# Reading a nanobody's interface with a nucleotidyl transferase domain

The starting design is a 121-residue nanobody, modelled against a helix and nearby loops of a bacterial polymerase nucleotidyl transferase domain-containing protein.

Target sequence: MIDLNKIKSILIQLKPELLLKYPIASIGLFGSVVRDDFNTNSDIDIIVDFNGNIGIEFVTLAEELEQKLNRKVDLVSRGGIKQKYFNVIEPEIIYV

Starting nanobody: QVQLQESGGGLVQAGGSLRLSCAASGTIVSIDAMGWYRQAPGKEREFVAAISSDGSPNYADSVKGRFTISRDNAKNTVYLQMNSLKPEDTAVYYCAVRARPRGEPNPKVYWGQGTQVTVSS

Modelled complex:
Amino acid sequence: MIDLNKIKSILIQLKPELLLKYPIASIGLFGSVVRDDFNTNSDIDIIVDFNGNIGIEFVTLAEELEQKLNRKVDLVSRGGIKQKYFNVIEPEIIYV
Amino acid sequence: QVQLQESGGGLVQAGGSLRLSCAASGTIVSIDAMGWYRQAPGKEREFVAAISSDGSPNYADSVKGRFTISRDNAKNTVYLQMNSLKPEDTAVYYCAVRARPRGEPNPKVYWGQGTQVTVSS
């Protein structure tokens, strides 16, 4: 069974490798995985803030996270969403 | 600017041990992560191990249980203890450091020149 604590643990362990590969400033979990409606069919919602240029590497990062978590990941860039939508999700974000 | 000095490579028999070191120097404000990659002839460079500033390590599956990464924050140095070495560990090992030098707003990844590790049977 995979749950929030297991997903957090995997991301914490992956973070040193990810920091060497991608210009990541922060990485966090939100959506159903941090709420009580997460289930076996739910995607893992991940928000990343970048402190450098990102192009095709965004897709590569999402694929890597899916492989390591063995589950579909919806990857969101902090700079790619409107402030209004960030304000809605911000209170629930769990940063690792 | 940031400079990396690697050491500790060489020739060793299978089952033996080596310890790699990589020291970062320069006007460094912070180091977020340090690690090692390796490249065997005719293959792409692959991840070996990394350690974050809080000491949390991560390893490639092929080296778990045999290799140990550590860092000395006072010396800005990362170490890779390689035990139970196998011929397939033969490669050039590259140090990588994510650091922010003074005067730079964002961190960058710096690479060492590489050190040869050869494991004979």
């Amino acid at each position: 069974m995979i749950d929030l604590n297991k997903i957090k643990s995997i991301l914490i362990q992956l973070k040193p490798e990810l920091l060497l590969k991608y210009p990541i400033a922060s990485i966090g979990l939100f959506g159903s995985v941090v709420r009580d409606d997460f289930n076996t069919n739910s995607d893992i919602d991940i928000i990343v803030d970048f402190n450098g240029n990102i192009g095709i590497e965004f897709v590569t990062l999402a694929e890597e996270l899916e492989q390591k978590l063995n589950r579909k990941v919806d990857l969101v860039s902090r700079g790619g969403i409107k402030q209004k939508y960030f304000n809605v999700i911000e209170p629930e974000i769990i940063y690792v | 600017q940031v400079q990396l000095q690697e050491s500790g490579g060489g020739l060793v028999q299978a089952g033996g041990s080596l310890r790699l070191s990589c020291a970062a120097s320069g006007t460094i404000v912070s180091i977020d992560a340090m690690g090692w990659y390796r490249q065997a002839p005719g293959k792409e460079r692959e991840f070996v191990a990394a350690i974050s500033s809080d000491g949390s390590p991560n390893y490639a599956d092929s080296v778990k249980g045999r290799f140990t990464i550590s860092r000395d924050n006072a010396k800005n140095t990362v170490y890779l203890q390689m035990n139970s070495l196998k011929p397939e560990d033969t490669a050039v090992y590259y140090c990588a450091v994510r650091a922010r030098p003074r005067g730079e707003p964002n961190p960058k990844v710096y690479w060492g020149q590489g050190t040869q590790v050869t494991v004979s049977s």

Numbering is sequential along each chain, not an antibody scheme. The nanobody's CDR2 loop covers target Gln13 and Pro16, its CDR1 rests against Leu19 and Leu20, and its CDR3 spans from those leucines to Asn51. Structures and outcomes here are all computed, with each effect reflecting a model's assessment of the interface rather than a measurement.

Each mutant is built from the best design so far, the baseline, and replaces it only by improving on it.

## The CDR3 edge

Problem: What does Asn106Tyr do to target engagement?

Solution: Predicted engagement weakens. Binder Asn106 lies against target Asn51 and hydrogen-bonds to its backbone. The tyrosine mutant cannot be placed reliably, so its contacts are unknown.

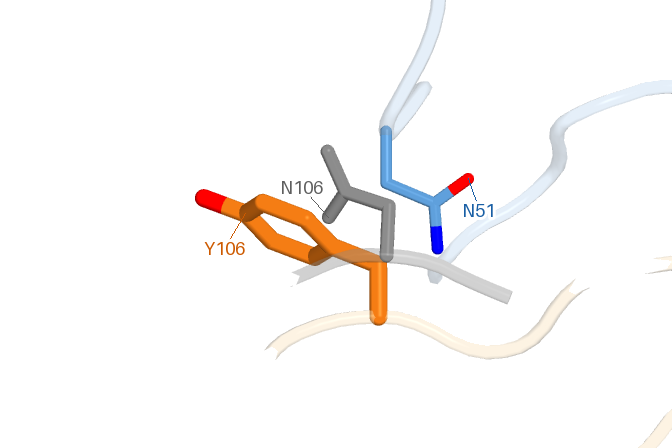
Asn106Tyr near target Asn51, with the old side chain gray, the new one orange and target residues blue. Dashes in these pictures mark polar contacts in a single prediction; the description keeps to bonds found in a majority of the models.

## CDR2 along the helix

Problem: Should Ser52Thr keep, gain or lose binding?

Solution: It is expected to keep it. Both side chains meet target Pro16. Binder Arg98 and Val109 lose packing against target Leu19 and Leu20, respectively, at no evident net cost. Serine stays.

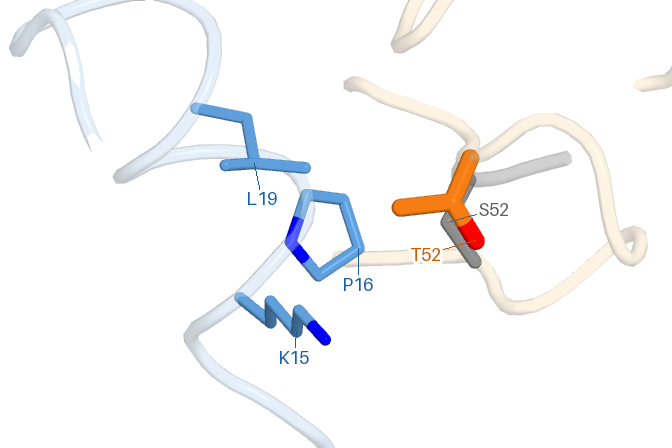
Ser52Thr with target Lys15, Pro16 and Leu19.

Problem: Does Ser56Leu make the binder less effective?

Solution: No, it is predicted to be more effective. Serine only grazes target Pro16, whereas leucine reaches Ile12, plausibly burying more hydrophobic surface. Leu56 joins the baseline.

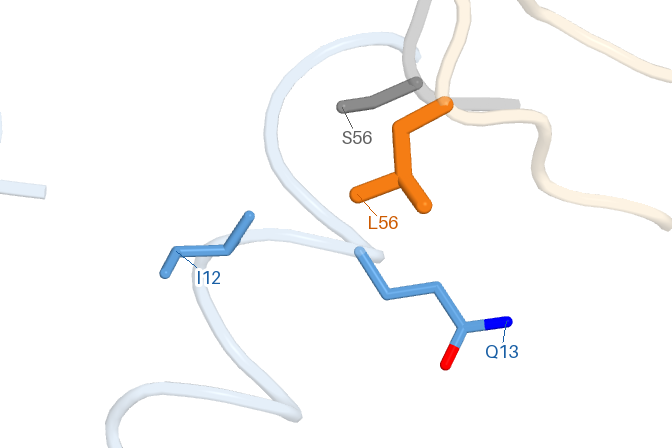
Ser56Leu with target Ile12 and Gln13.

Problem: Would Ala50Phe bind better or worse than the baseline?

Solution: Far worse, the model predicts. Alanine's methyl sits against target Pro16, and phenylalanine leaves no dependable pose, suggesting too little room for a ring.

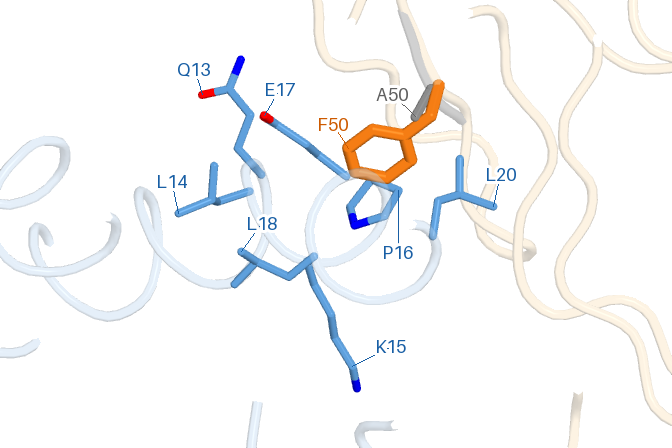
Ala50Phe laid onto the earlier design's pose, near target Pro16, Glu17 and Leu20.

## CDR3 at the helix end

Problem: What is the expected outcome of Arg98Gly?

Solution: Binding is likely greatly impaired. Binder Arg98 contacts target Leu19 and hydrogen-bonds to the backbone of Leu19 and Ile24. Glycine has no side chain to offer those bonds, and its uncertain pose suggests a lost anchor.

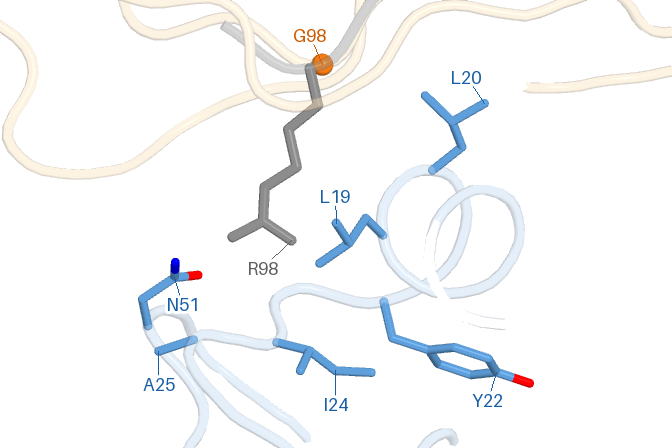
Arg98Gly with target Leu19, Tyr22 and Ile24.

## CDR2 around target Pro16 and Glu17

Problem: Quick check on Asn58Gly: gain, loss or wash?

Solution: A large predicted gain, so Gly58 is kept. Asparagine contacts target Gln13 and hydrogen-bonds to Glu17, while glycine merely brushes Gln13 and Pro16. Elsewhere, binder Asp32 gains a hydrogen bond to target Asn51, and binder Leu56 replaces Ser52 against target Pro16. Binder Arg98 trades target Leu19 packing and its Ile24 bond for a bond to Leu20's backbone. Removing the side chain may let the whole nanobody settle differently.

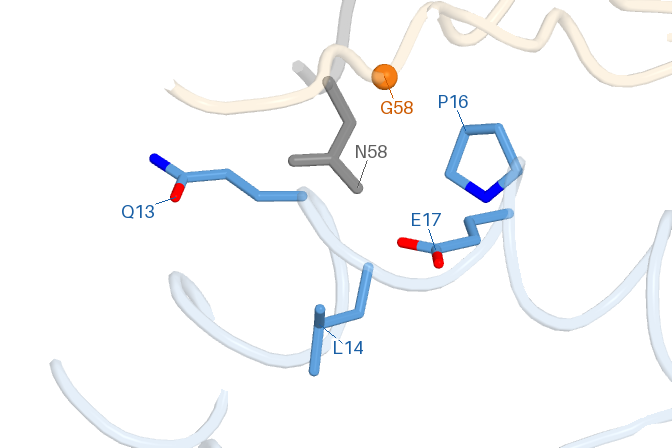
Asn58Gly with target Gln13, Pro16 and Glu17.

Problem: How does Ala50Met affect engagement?

Solution: Predicted engagement is far weaker. Alanine now fits against target Pro16 and Leu20, while methionine yields no trustworthy placement. Even a flexible side chain seems too bulky here.

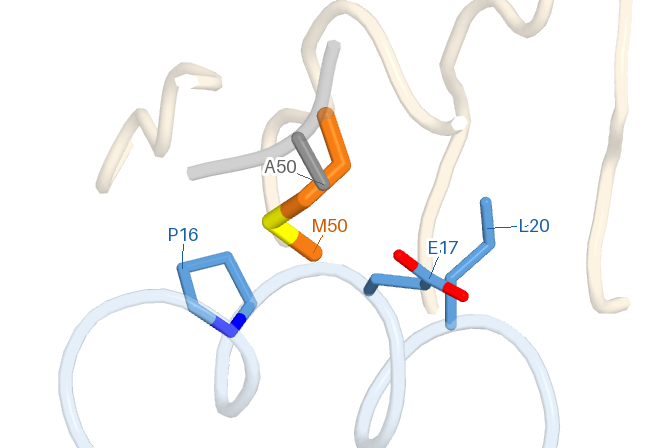
Ala50Met with target Pro16, Glu17 and Leu20.

## CDR3 beside the target's Asn51 loop

Problem: On this baseline, should Asn106Tyr keep, gain or lose binding?

Solution: It is expected to keep it. Asparagine now touches target Gly52, and tyrosine adds Asn51 without benefit, so Asn106 stays. The earlier penalty may vanish because asparagine no longer has a backbone hydrogen bond to lose.

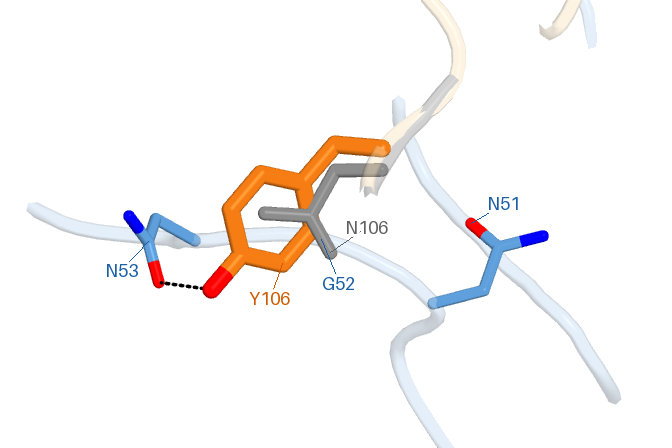
Asn106Tyr with target Asn51, Gly52 and Asn53.

## CDR1 on the leucine pair

Problem: Does Ala33Pro make the binder less effective?

Solution: Yes, in the prediction. Proline keeps alanine's contacts with target Leu19 and Leu20 and adds Pro16. However, binder Asp32 loses its bond to target Asn51, and binder Arg98 loses its target Lys21 backbone bond and Tyr22 packing.

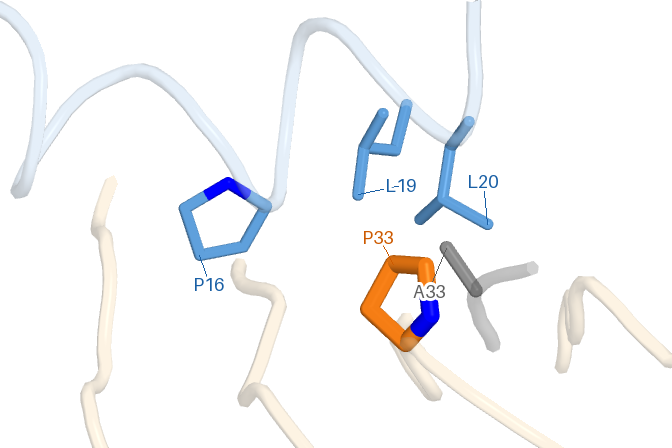
Ala33Pro with target Pro16, Leu19 and Leu20.

Problem: Would Ala33Val bind better or worse?

Solution: Worse, as modelled. Valine also adds target Pro16 to the leucine pair, and CDR3 gains some contacts. Those gains seem outweighed as binder Asp32, Leu56 and Arg98 lose their respective links to target Asn51, Pro16 and the Leu20 backbone.

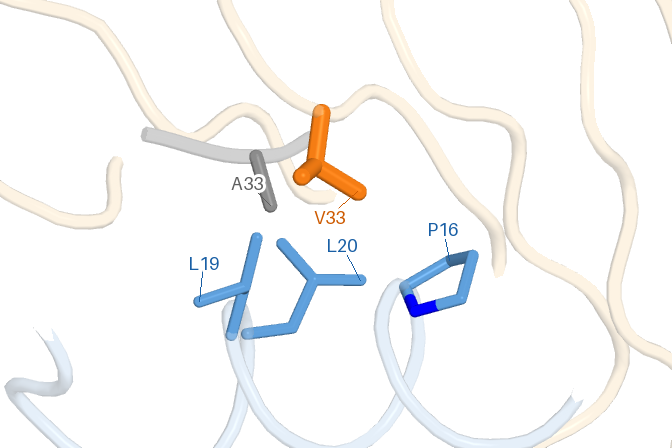
Ala33Val with target Pro16, Leu19 and Leu20.

## Across the helix face

Problem: What outcome should we expect from Gly58Arg?

Solution: Predicted binding is impaired. Unlike glycine, arginine presses against target Leu14 and Pro16 and forms a salt bridge with Glu17, but it also approaches the positively charged Lys68. Binder Leu56 loses target Ile12 and Pro16, and binder Asp32 loses target Asn51. Repulsion and altered seating may outweigh the salt bridge.

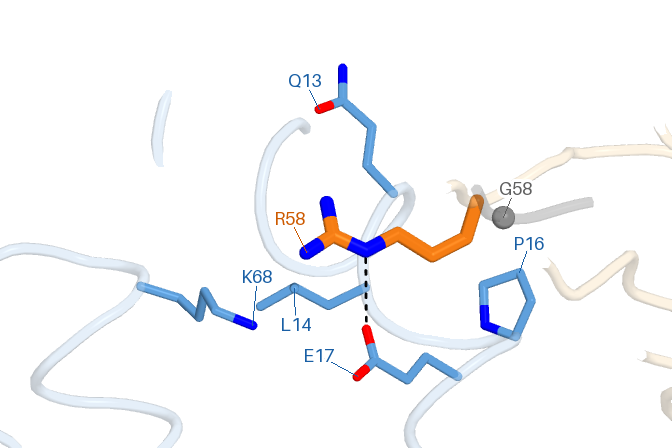
Gly58Arg with target Leu14, Pro16, Glu17 and Lys68.

Problem: Is Ala50Ser a gain, loss or wash?

Solution: A predicted loss. Serine retains alanine's contacts with target Pro16 and Leu20 and adds a hydrogen bond to Pro16's backbone. Burying a hydroxyl in this tight spot may cost more than the bond repays.

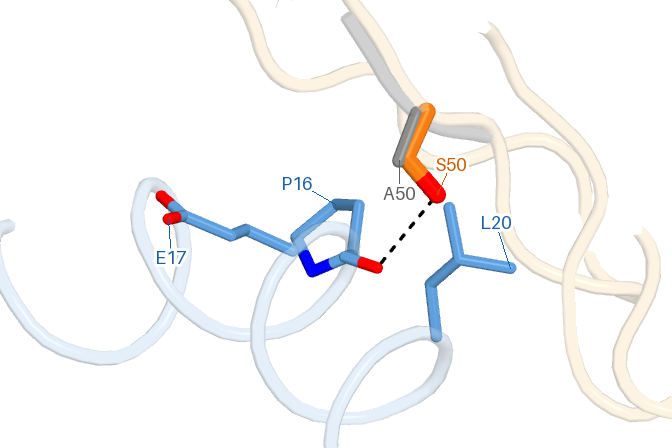
Ala50Ser with target Pro16, Glu17 and Leu20.

Problem: What does Ala96Val, in CDR3, do to engagement?

Solution: Essentially no change is predicted. Either small hydrophobic side chain rests against target Leu20, and the baseline keeps alanine.

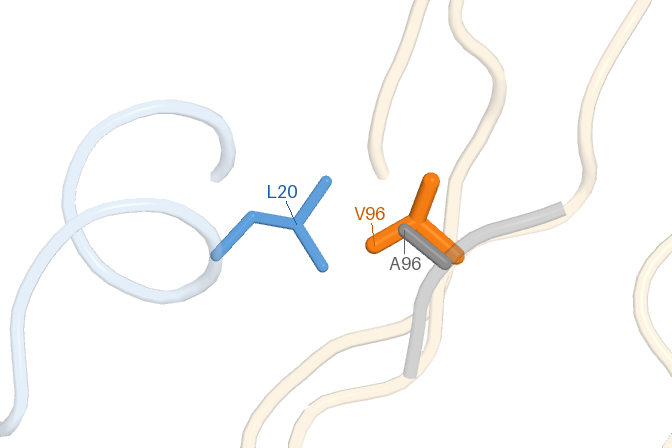
Ala96Val with target Leu20.

## CDR2 between target Ile12 and Pro16

Problem: Should Ser52Thr now keep, gain or lose binding?

Solution: It is expected to gain, and Thr52 enters the baseline. Serine now only skims target Pro16 and Leu19, while threonine packs against Pro16. Its extra methyl plausibly fills a gap that was absent in the starting design.

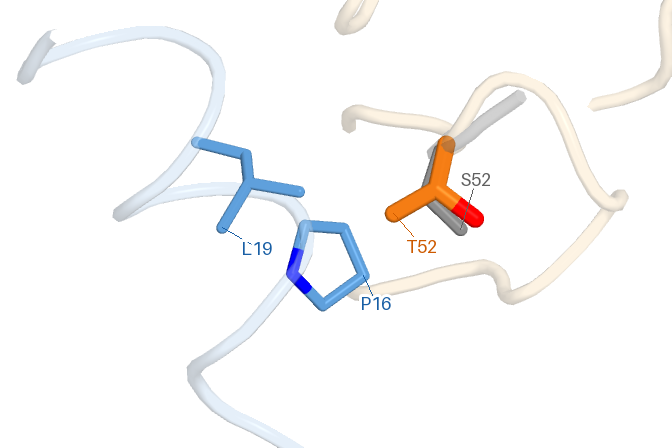
Ser52Thr with target Pro16 and Leu19.

Problem: Does Pro57Ile make the binder less effective?

Solution: Yes, according to the model. Proline grazes target Pro16, isoleucine grazes Gln13 too, and binder Asn106 picks up target Asn51. These contacts don't explain the loss, though proline's rigidity may support the loop.

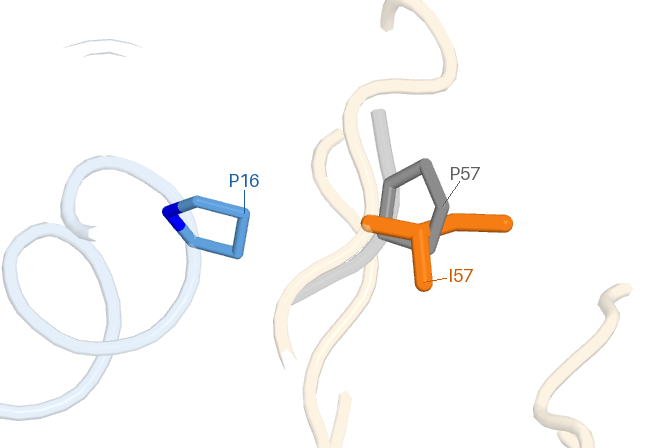
Pro57Ile with target Pro16.

Problem: Would Leu56Thr bind better or worse?

Solution: Predicted binding is worse. Leucine lies across target Ile12, Lys15 and Pro16, whereas the shorter, more polar threonine scarcely reaches Ile12 and Pro16. Hydrophobic reach appears to matter.

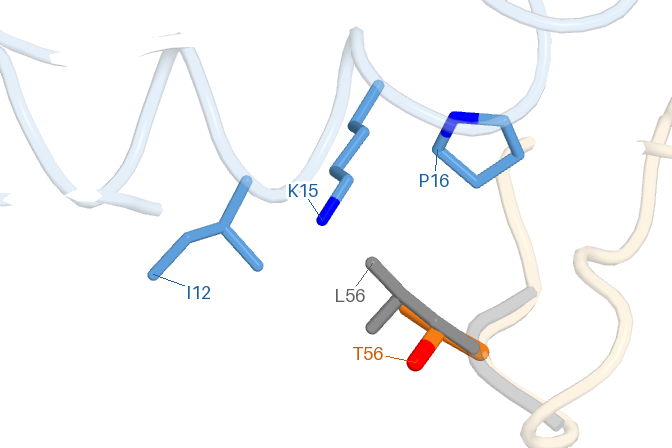
Leu56Thr with target Ile12, Lys15 and Pro16.

Problem: What is the expected outcome of Thr52Asp?

Solution: Binding is likely impaired. Threonine's packing against target Pro16 gives way to glancing contacts with Lys15, Pro16 and Leu19. A carboxylate presumably suits the nonpolar proline ring poorly.

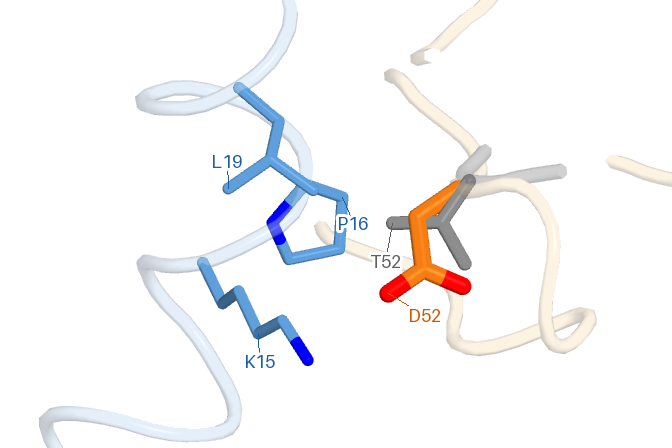
Thr52Asp with target Lys15, Pro16 and Leu19.

## Around target Leu20

Problem: Quick check on Val97Ile, in CDR3: gain, loss or wash?

Solution: A predicted wash. Both residues make only marginal contact with target Leu20, so the extra carbon seems to add little. Valine stays.

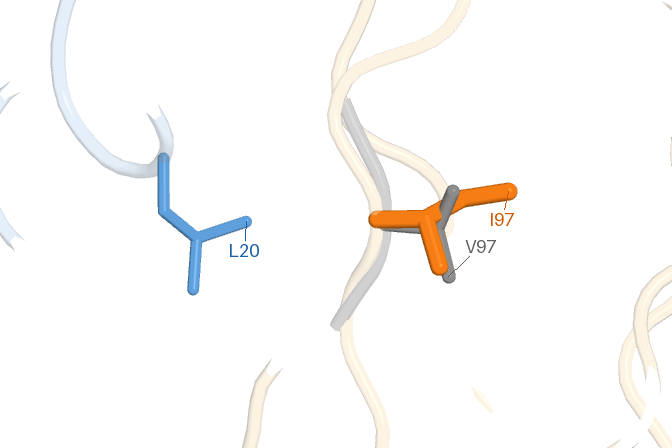
Val97Ile with target Leu20.

Problem: How does Ala33Ile, in CDR1, affect engagement?

Solution: Modelled engagement weakens. Isoleucine meets target Leu19 and Leu20 as alanine does, but binder Asp32 again loses target Asn51. Binder Arg98 swaps backbone bonds to target Leu20 and Lys21 for an Ile24 bond and Leu19 packing. Extra bulk may shift the neighbouring loops.

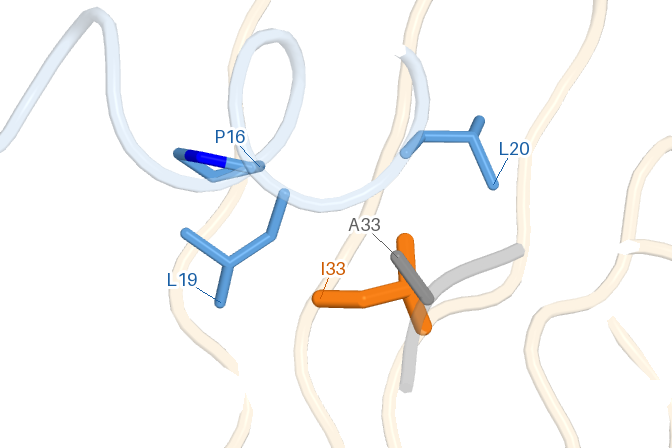
Ala33Ile with target Pro16, Leu19 and Leu20.

## The whole interface

The best design carries Ser52Thr, Ser56Leu and Asn58Gly, all in CDR2. Its interface is confidently modelled, and it is predicted to bind far better than the starting nanobody.

Final sequence: QVQLQESGGGLVQAGGSLRLSCAASGTIVSIDAMGWYRQAPGKEREFVAAITSDGLPGYADSVKGRFTISRDNAKNTVYLQMNSLKPEDTAVYYCAVRARPRGEPNPKVYWGQGTQVTVSS

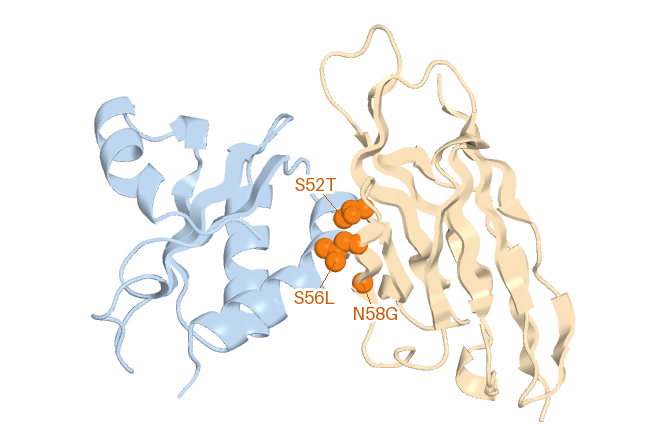
The final complex, with the target pale blue, the binder pale orange and side chains that differ from the start as orange spheres.

The predictions favor close, largely nonpolar packing along the target helix. On the binder, that means leucine at 56 to reach target Ile12, threonine at 52 against target Pro16, and alanines at 33 and 50 against target Leu20. Glycine at binder position 58 appears to permit this fit, and proline is preferred to isoleucine at 57. The favored polar links run from binder Arg98 to the target backbone at Leu19 through Tyr22, and from binder Asp32 to target Asn51.

The predictions argue against enlarging binder positions 33, 50 or 58, putting a hydroxyl at 50 or an acid at 52, and shortening 56 or 98. Conservative changes at 96 and 97 are tolerated, while the effects at 52 and 106 depend on the surrounding design. Against this target, a new contact needs weighing against the ones it displaces.